# Interface variants of a minibinder against an SMI1/KNR4 family protein

## The starting design and its interface

The starting design was a 94-residue minibinder that set several strands and their adjoining loops against an SMI1/KNR4 family protein from Actinomycetes. All structures and changes in binding described here were computed, not measured.

Target sequence: MMIHLPEGSWWDWDVVEWNAGRLCLGAGHDLSYAHHLELVLTDPVWVSCPAAFQDPVFRDPAPDEVRLLADQLGETPPVVLAFDADAGGARPAACLIAAGRLDILQGAVYRYWRELAAGERLAPGVRPPSA

Starting design: GPRIRPVTVSVNVEDPDEEVTVDIDILDEDGQNVLVRIKNKNGLSIAMVQVIVEDGEIFVAVKIMRPNVTVEVDIDEDDDGDVDVDITVRIKKQ

This is the structural model for those sequences.
Amino acid sequence: MMIHLPEGSWWDWDVVEWNAGRLCLGAGHDLSYAHHLELVLTDPVWVSCPAAFQDPVFRDPAPDEVRLLADQLGETPPVVLAFDADAGGARPAACLIAAGRLDILQGAVYRYWRELAAGERLAPGVRPPSA
Amino acid sequence: GPRIRPVTVSVNVEDPDEEVTVDIDILDEDGQNVLVRIKNKNGLSIAMVQVIVEDGEIFVAVKIMRPNVTVEVDIDEDDDGDVDVDITVRIKKQ
Repeated sequence: MMIHLPEGSWWDWDVVEWNAGRLCLGAGHDLSYAHHLELVLTDPVWVSCPAAFQDPVFRDPAPDEVRLLADQLGETPPVVLAFDADAGGARPAACLIAAGRLDILQGAVYRYWRELAAGERLAPGVRPPSA
Repeated sequence: GPRIRPVTVSVNVEDPDEEVTVDIDILDEDGQNVLVRIKNKNGLSIAMVQVIVEDGEIFVAVKIMRPNVTVEVDIDEDDDGDVDVDITVRIKKQ
């Protein structure tokens, strides 16, 4: 299924967090200091994407991508996120993520310690200077 | 309020083996948010540098997309407080 992002500048992307129950992709317009959009994939079962990328173009999965997932997983998962992205290679990277659920979250997430306004968060692992 | 400090960028690419282009984007009206992208011949970004002046402070971020690319950033402030950024990009053939 092709996703539609809210309006905003979402050109710089990376994997913020990945564990067995959750994959979080962060996006924004501030290299490495913050992100302002998150794609949260719950129960990821297939992940093929670069750790960092630019200017993703989201699309419906191609028939061969759907068949790959059905063959390898024994079923087609509820969420299949497909996109092509600039990862600095010879051509755009074709990416494919399959999961149980997708949530799209907006709000500033800072990758360094700072005091937060309402609706702002800190990225995983950010700690106060002298706890 | 804080004084506007426009950012001037000079980019030198030391790469004998790969054709690249340099895209410089000024992302704000005051010239205090500048994005430099080094792109390969297919328009894909191999390195990026962003310089932001906010509340009188200078923030520099470097993002390298290829392991054979290095980026050096030298920041000078002139007597007027304007920000001059010299970026050197090296691309090594393996």

On the binder's third strand, L35 rested against target W11, and R37 formed a salt bridge with target D55. The loop that followed met the target segment from D86 to P92. The fourth and fifth strands reached the target loop from H29 to Y33, while binder K63 paired with target D12. Beyond them, binder M65 lay against target A52 and A87.

Each variant was made from the working design, the best up to that point, and compared with it. Edits were dropped unless stated otherwise.

## The central strands and the loop facing target D86 to P92

The variant with L to R at position 35 was predicted to bind less tightly than the working design. Leucine had covered part of target W11, whereas the arginine variant could not be placed reliably. Exchanging a compact hydrophobic group for a flexible, charged one may have been costly in this background.

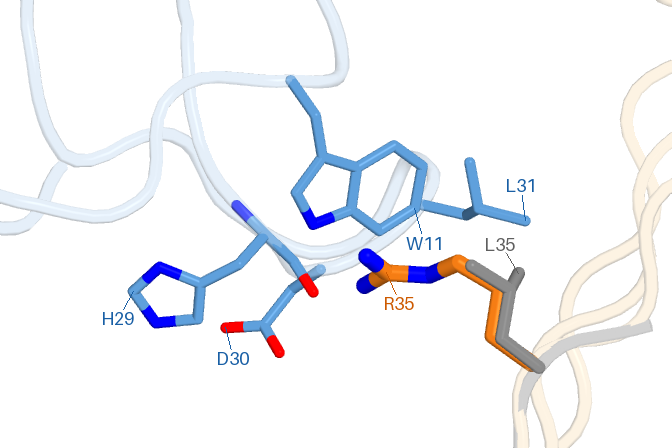
L to R at position 35, overlaid on the earlier pose, with the old side chain gray, the new one orange and target W11, H29, D30 and L31 blue. Only one of the repeated predictions is pictured each time, with dashes for its possible hydrogen bonds; the discussion ignores those that don't recur across predictions.

Given N to V at position 42 and K to R at position 63, the variant was expected to fall far short of the working design. Binder N42 had hydrogen bonded to the backbone of target A90, and K63 had touched target L31 as well as pairing with D12. No dependable pose emerged. Valine lacks a polar side chain and arginine reshapes the positive charge, but their effects could not be separated.

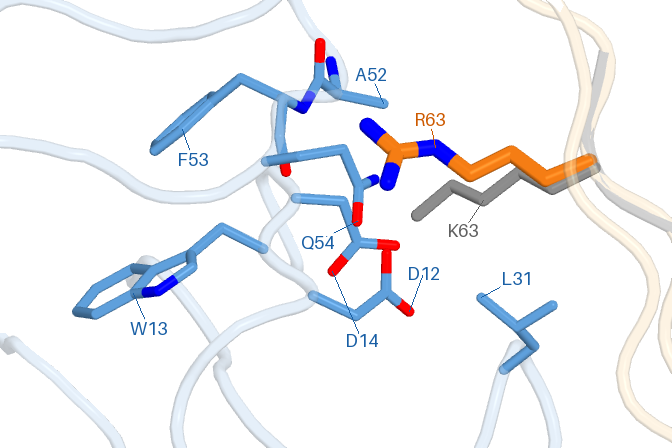
K to R at position 63, overlaid on the earlier pose near target D12, W13, D14 and L31.

After V to L at position 60, the binder was predicted to hold the target more loosely. V60, on the fifth strand, had made a backbone hydrogen bond to target Y33. Leucine offers the same backbone groups, and the variant's placement was uncertain, so the contacts did not explain the loss.

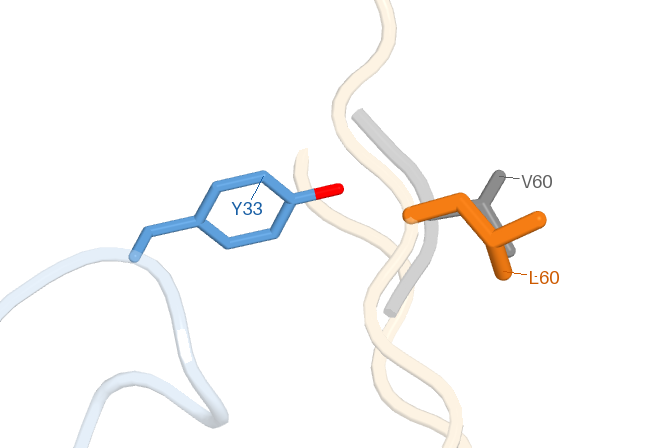
V to L at position 60, overlaid on the earlier pose beside target Y33.

The variant with L to R at position 44 was computed to bind less tightly. From its loop, L44 had nestled against target D86, G88, R91 and P92; arginine yielded no reliable arrangement. This patch probably suited a nonpolar side chain, and target R91 may have repelled the added charge.

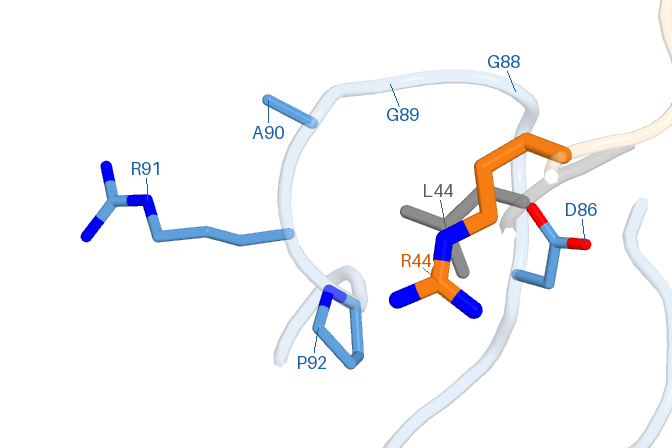
L to R at position 44, with target D86, G88, R91 and P92.

With G to H at position 43 and F to V at position 59, binding was expected to be far weaker. Binder G43 had only grazed target D86, F59 had no consistent partner, and the variant lacked a trustworthy pose. Glycine permits loop conformations that histidine disfavors, which offered a possible cause, although neither edit was isolated here.

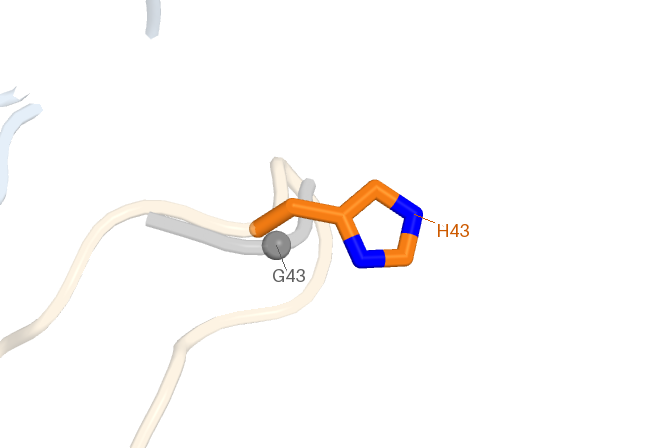
G to H at position 43, overlaid on the earlier pose, with no target residue near enough to draw.

After L to S at position 44, the modelled hold on the target loosened. Serine is too small to replace leucine's packing along target G88, R91 and P92, and no clear binding mode was found. Losses with both a long charged residue and a small polar one suggested that hydrophobic bulk mattered here.

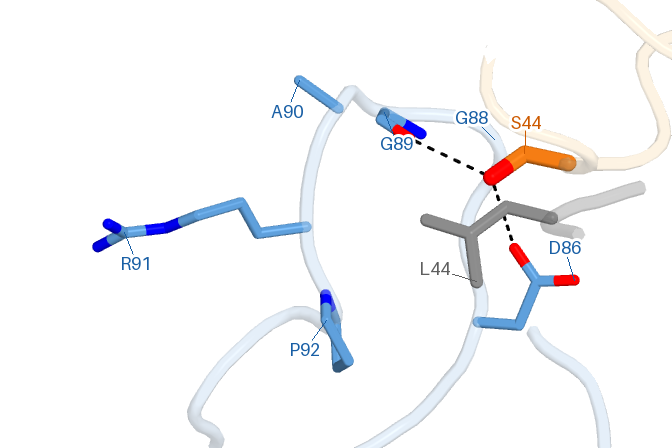
L to S at position 44, with target D86, G88, R91 and P92.

The variant with L to M at position 35 and K to H at position 63 was predicted to bind far less tightly. The original residues had engaged target W11 and D12, respectively, and the new contacts could not be established. Methionine stays hydrophobic, while histidine is shorter than lysine and mostly neutral, making a lost salt bridge a plausible but unproven cause.

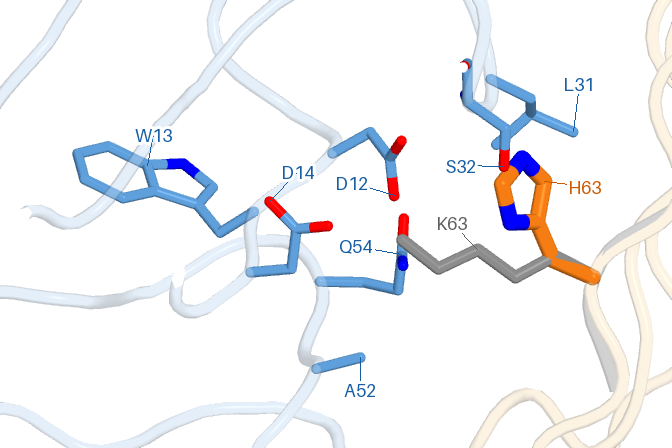
K to H at position 63, overlaid on the earlier pose near target D12, D14 and L31.

Given S to E at position 45 and M to F at position 48, the variant was expected to trail the working design by a wide margin. Binder S45 had hydrogen bonded to target D86 through both backbone and side chain, and M48 had leaned on target Q54. The new complex was poorly defined. Glutamate may have repelled the aspartate, the rigid ring may have fitted badly, or both.

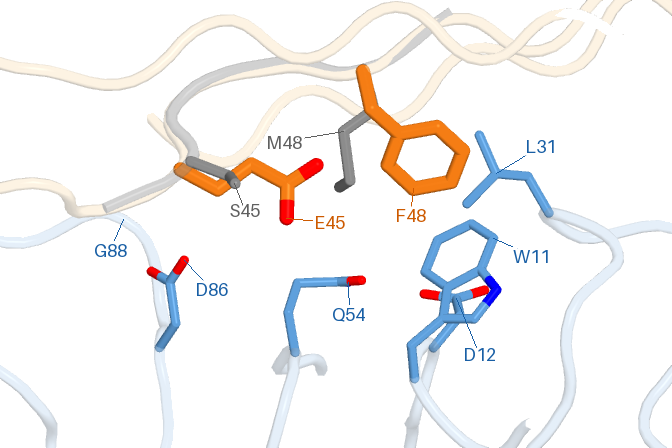
S to E at position 45 and M to F at position 48, overlaid on the earlier pose near target W11, Q54, D86 and G88.

## The flanking strands and the fourth strand

After I to P at position 26, the binder was predicted to hold the target far more tightly, and this variant became the working design. Neither residue at this second-strand position made lasting contact with the target. Elsewhere, binder F59 gained packing against target Y33, and A61 against target S32. Proline restricts the backbone, so it may have acted indirectly by adjusting how the strands met the target.

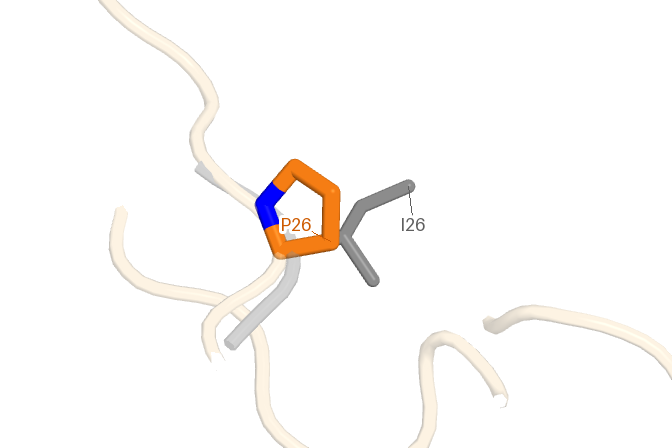
I to P at position 26, with no target residue near enough to draw.

The variant with I to V at position 52 and I to P at position 91 was computed to bind less tightly than the new working design. On the fourth strand, I52 had brushed target D30 and Y33, which valine no longer did consistently. Binder position 91, on the seventh strand, had no steady contact before or after. Packing was lost between binder I46 and target G88, and between binder M65 and target Q54, suggesting a wider shift that either edit could have caused.

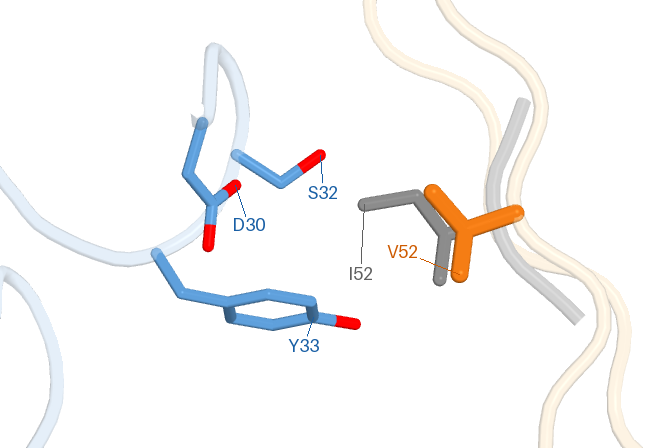
I to V at position 52, with target D30, S32 and Y33.

Given I to E at position 46, the variant was expected to fall far below the working design in binding. I46, on the fourth strand, had lain against target G88, and the glutamate variant had no credible pose. Glycine exposes backbone for close packing but offers no countercharge, so a carboxylate was probably hard to accommodate.

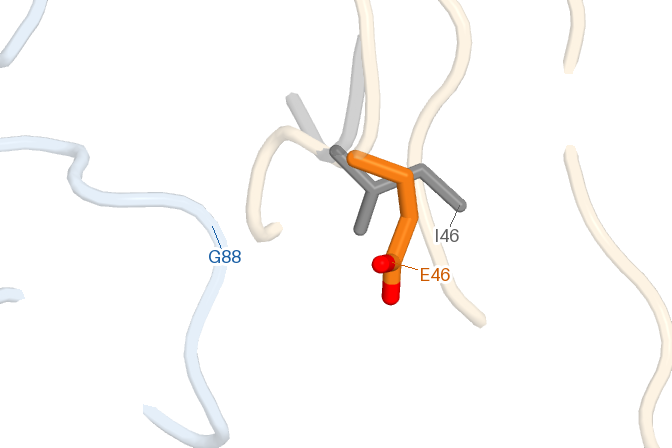
I to E at position 46, overlaid on the earlier pose beside target G88.

## The surface facing target W11 to D14 and H29 to Y33

After K to H at position 63 alone, the predicted hold was far looser. In the working design, K63 formed salt bridges with target D12 and D14, hydrogen bonded to the backbone of target W13 and touched target L31. Histidine gave no reliable pose, probably because it lacked the reach and charge for this acidic site. It might therefore also have accounted for the earlier loss alongside methionine at position 35.

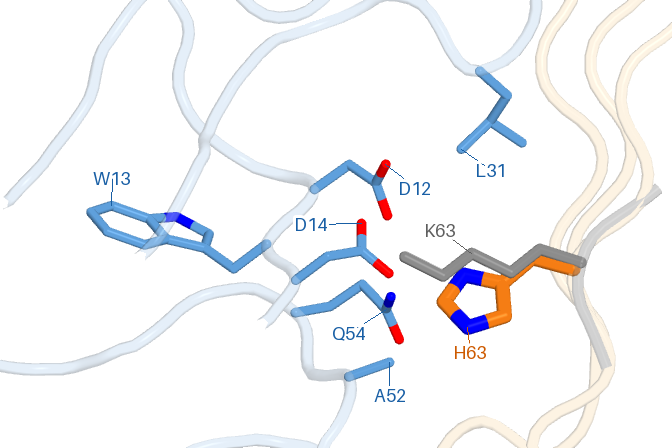
K to H at position 63, overlaid on the earlier pose near target D12, W13, D14 and L31.

The variant with L to P at position 35 and N to M at position 42 was predicted to bind far less tightly. Proline still touched target W11, but methionine only skimmed target A90, losing asparagine's hydrogen bond. New packing of binder R37 on target W11, and of M48 on target W11 and L31, evidently did not compensate. The missing bond or the strain of proline in the third strand could have been responsible.

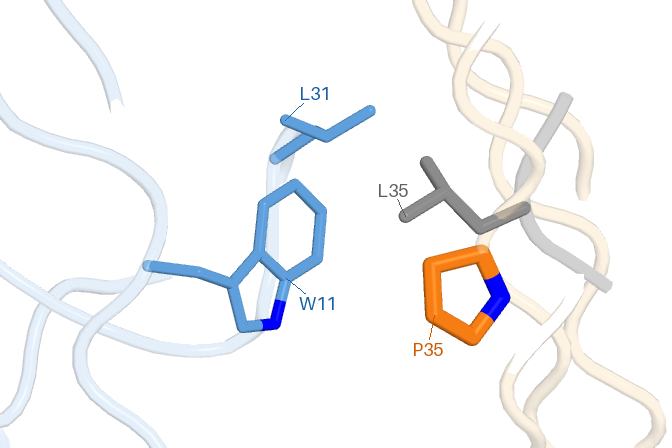
L to P at position 35, with target W11 and L31.

With Q to K at position 50 and F to D at position 59, the variant was expected to fall far short of the working design. Binder Q50 had hydrogen bonded to the backbone of target H29 and L31, while F59 rested on target Y33. Neither replacement could be positioned with confidence. Both put charge where neutral groups had served, and either may have been unfavorable.

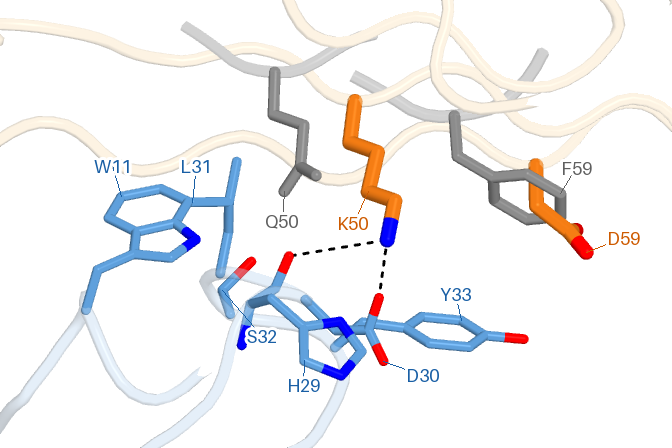
Q to K at position 50 and F to D at position 59, with target H29, D30, L31 and Y33.

After L to R at position 35 and K to A at position 93, the binder was predicted to hold on more tightly, and both edits were carried forward. Like leucine, R35 lay against target W11, as arginine can on an aromatic ring. Binder position 93, near the chain's end, had no lasting contact in either form, and binder V60 regained its backbone hydrogen bond to target Y33. Because R35 alone had fared worse in the starting design, the gain may have depended on A93, on the P26 background, or on both.

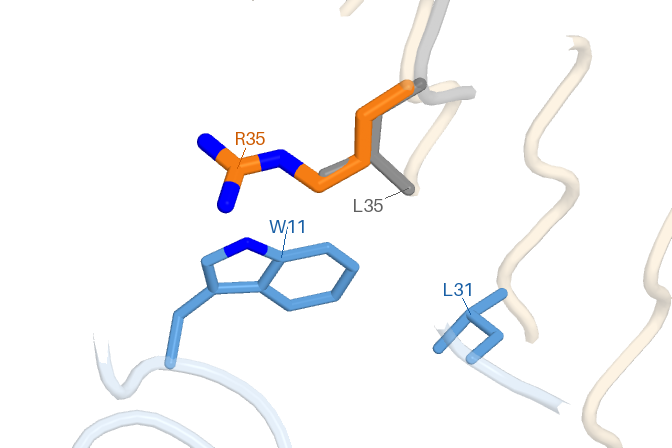
L to R at position 35, with target W11 and L31.

The variant with K to W at position 63 was computed to bind far less tightly. Bulky, uncharged tryptophan cannot reproduce lysine's salt bridges to target D12 and D14, and its pose remained unresolved. Together with the histidine and arginine variants, this suggested a preference for a slender side chain with a compact positive tip.

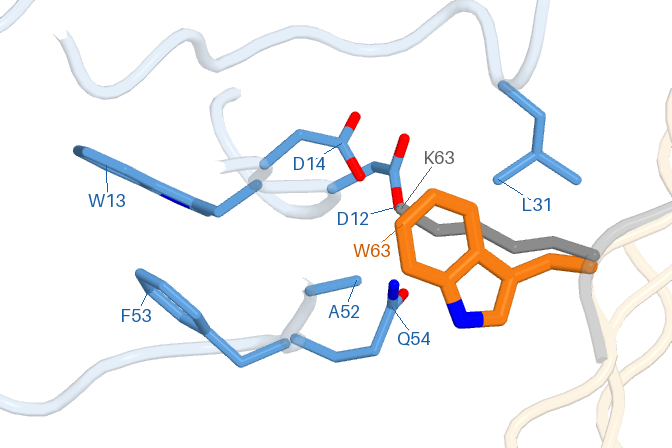
K to W at position 63, overlaid on the earlier pose near target D12, W13, D14 and L31.

Given F to V at position 59, the variant was expected to surpass the working design, which it replaced. Valine kept the packing against target Y33, although hydrogen bonds from binder V60 to target Y33 and from binder K63 to target W13 disappeared. The contacts thus did not explain the gain; valine's preference for strands may have contributed. Its earlier pairing with histidine at position 43 may have suffered from that partner or from the different background.

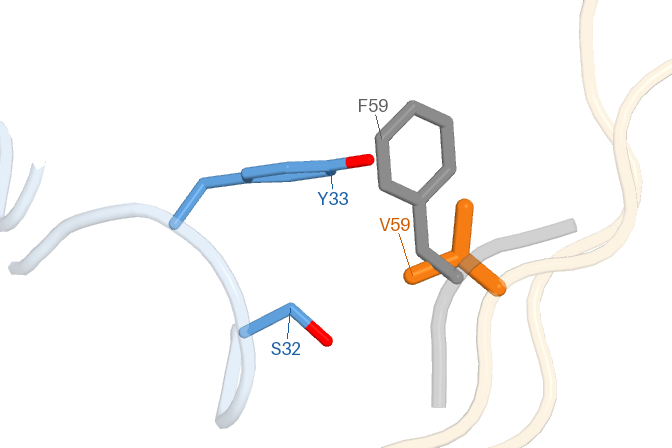
F to V at position 59, with target S32 and Y33.

After Q to Y at position 50, the modelled hold was far looser. Glutamine had touched target W11 and L31 and hydrogen bonded to the backbone of target H29 and L31, whereas tyrosine only packed against target D30 and L31. Binder K63, M65 and R66 gained contacts, while binder L27 and A61 lost packing on target W11 and S32, respectively. The ring apparently could not substitute for the amide's hydrogen bonds.

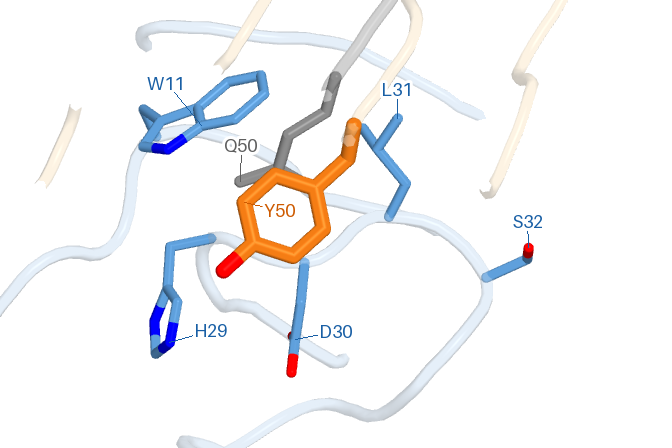
Q to Y at position 50, with target W11, H29, D30, L31 and S32.

## The interface as a whole

The best design combined I to P at position 26, L to R at position 35, F to V at position 59 and K to A at position 93. It was predicted to bind far more tightly than the starting design, through a confidently modelled interface.

Final design: GPRIRPVTVSVNVEDPDEEVTVDIDPLDEDGQNVRVRIKNKNGLSIAMVQVIVEDGEIVVAVKIMRPNVTVEVDIDEDDDGDVDVDITVRIKAQ

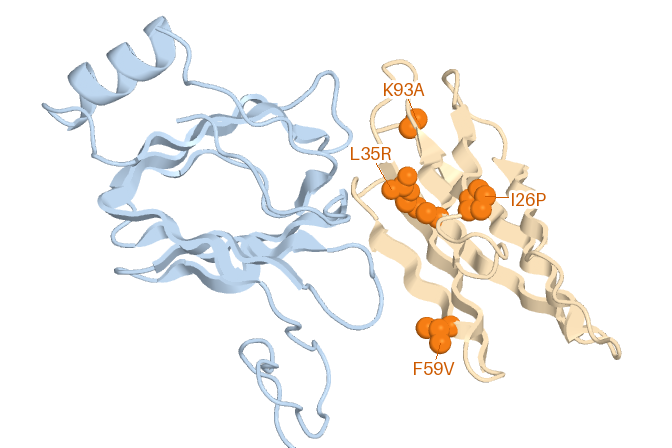
The final complex, with the target pale blue, the binder pale orange and the side chains that differ from the start as orange spheres.

The predictions most clearly favored lysine at binder position 63, facing target D12 and D14, and glutamine at 50, bonding to the backbone of target H29 and L31. Along the target segment from D86 to P92, they favored hydrophobic side chains at binder positions 44 and 46. The hydrogen-bonding N42 and S45 of the binder also seemed worth keeping, although they were changed only in paired edits.

Valine sufficed at position 59 against target Y33, and either leucine or arginine at 35 could cover target W11, depending on the rest of the sequence. Proline was favored at 26 without steadily touching the target, but that benefit did not extend to the paired variants with proline at 35 or 91. The predictions argued against replacing binder K63, putting tyrosine at 50, placing charged or small polar residues at 44, introducing an acid at 46, or enlarging V60 to leucine.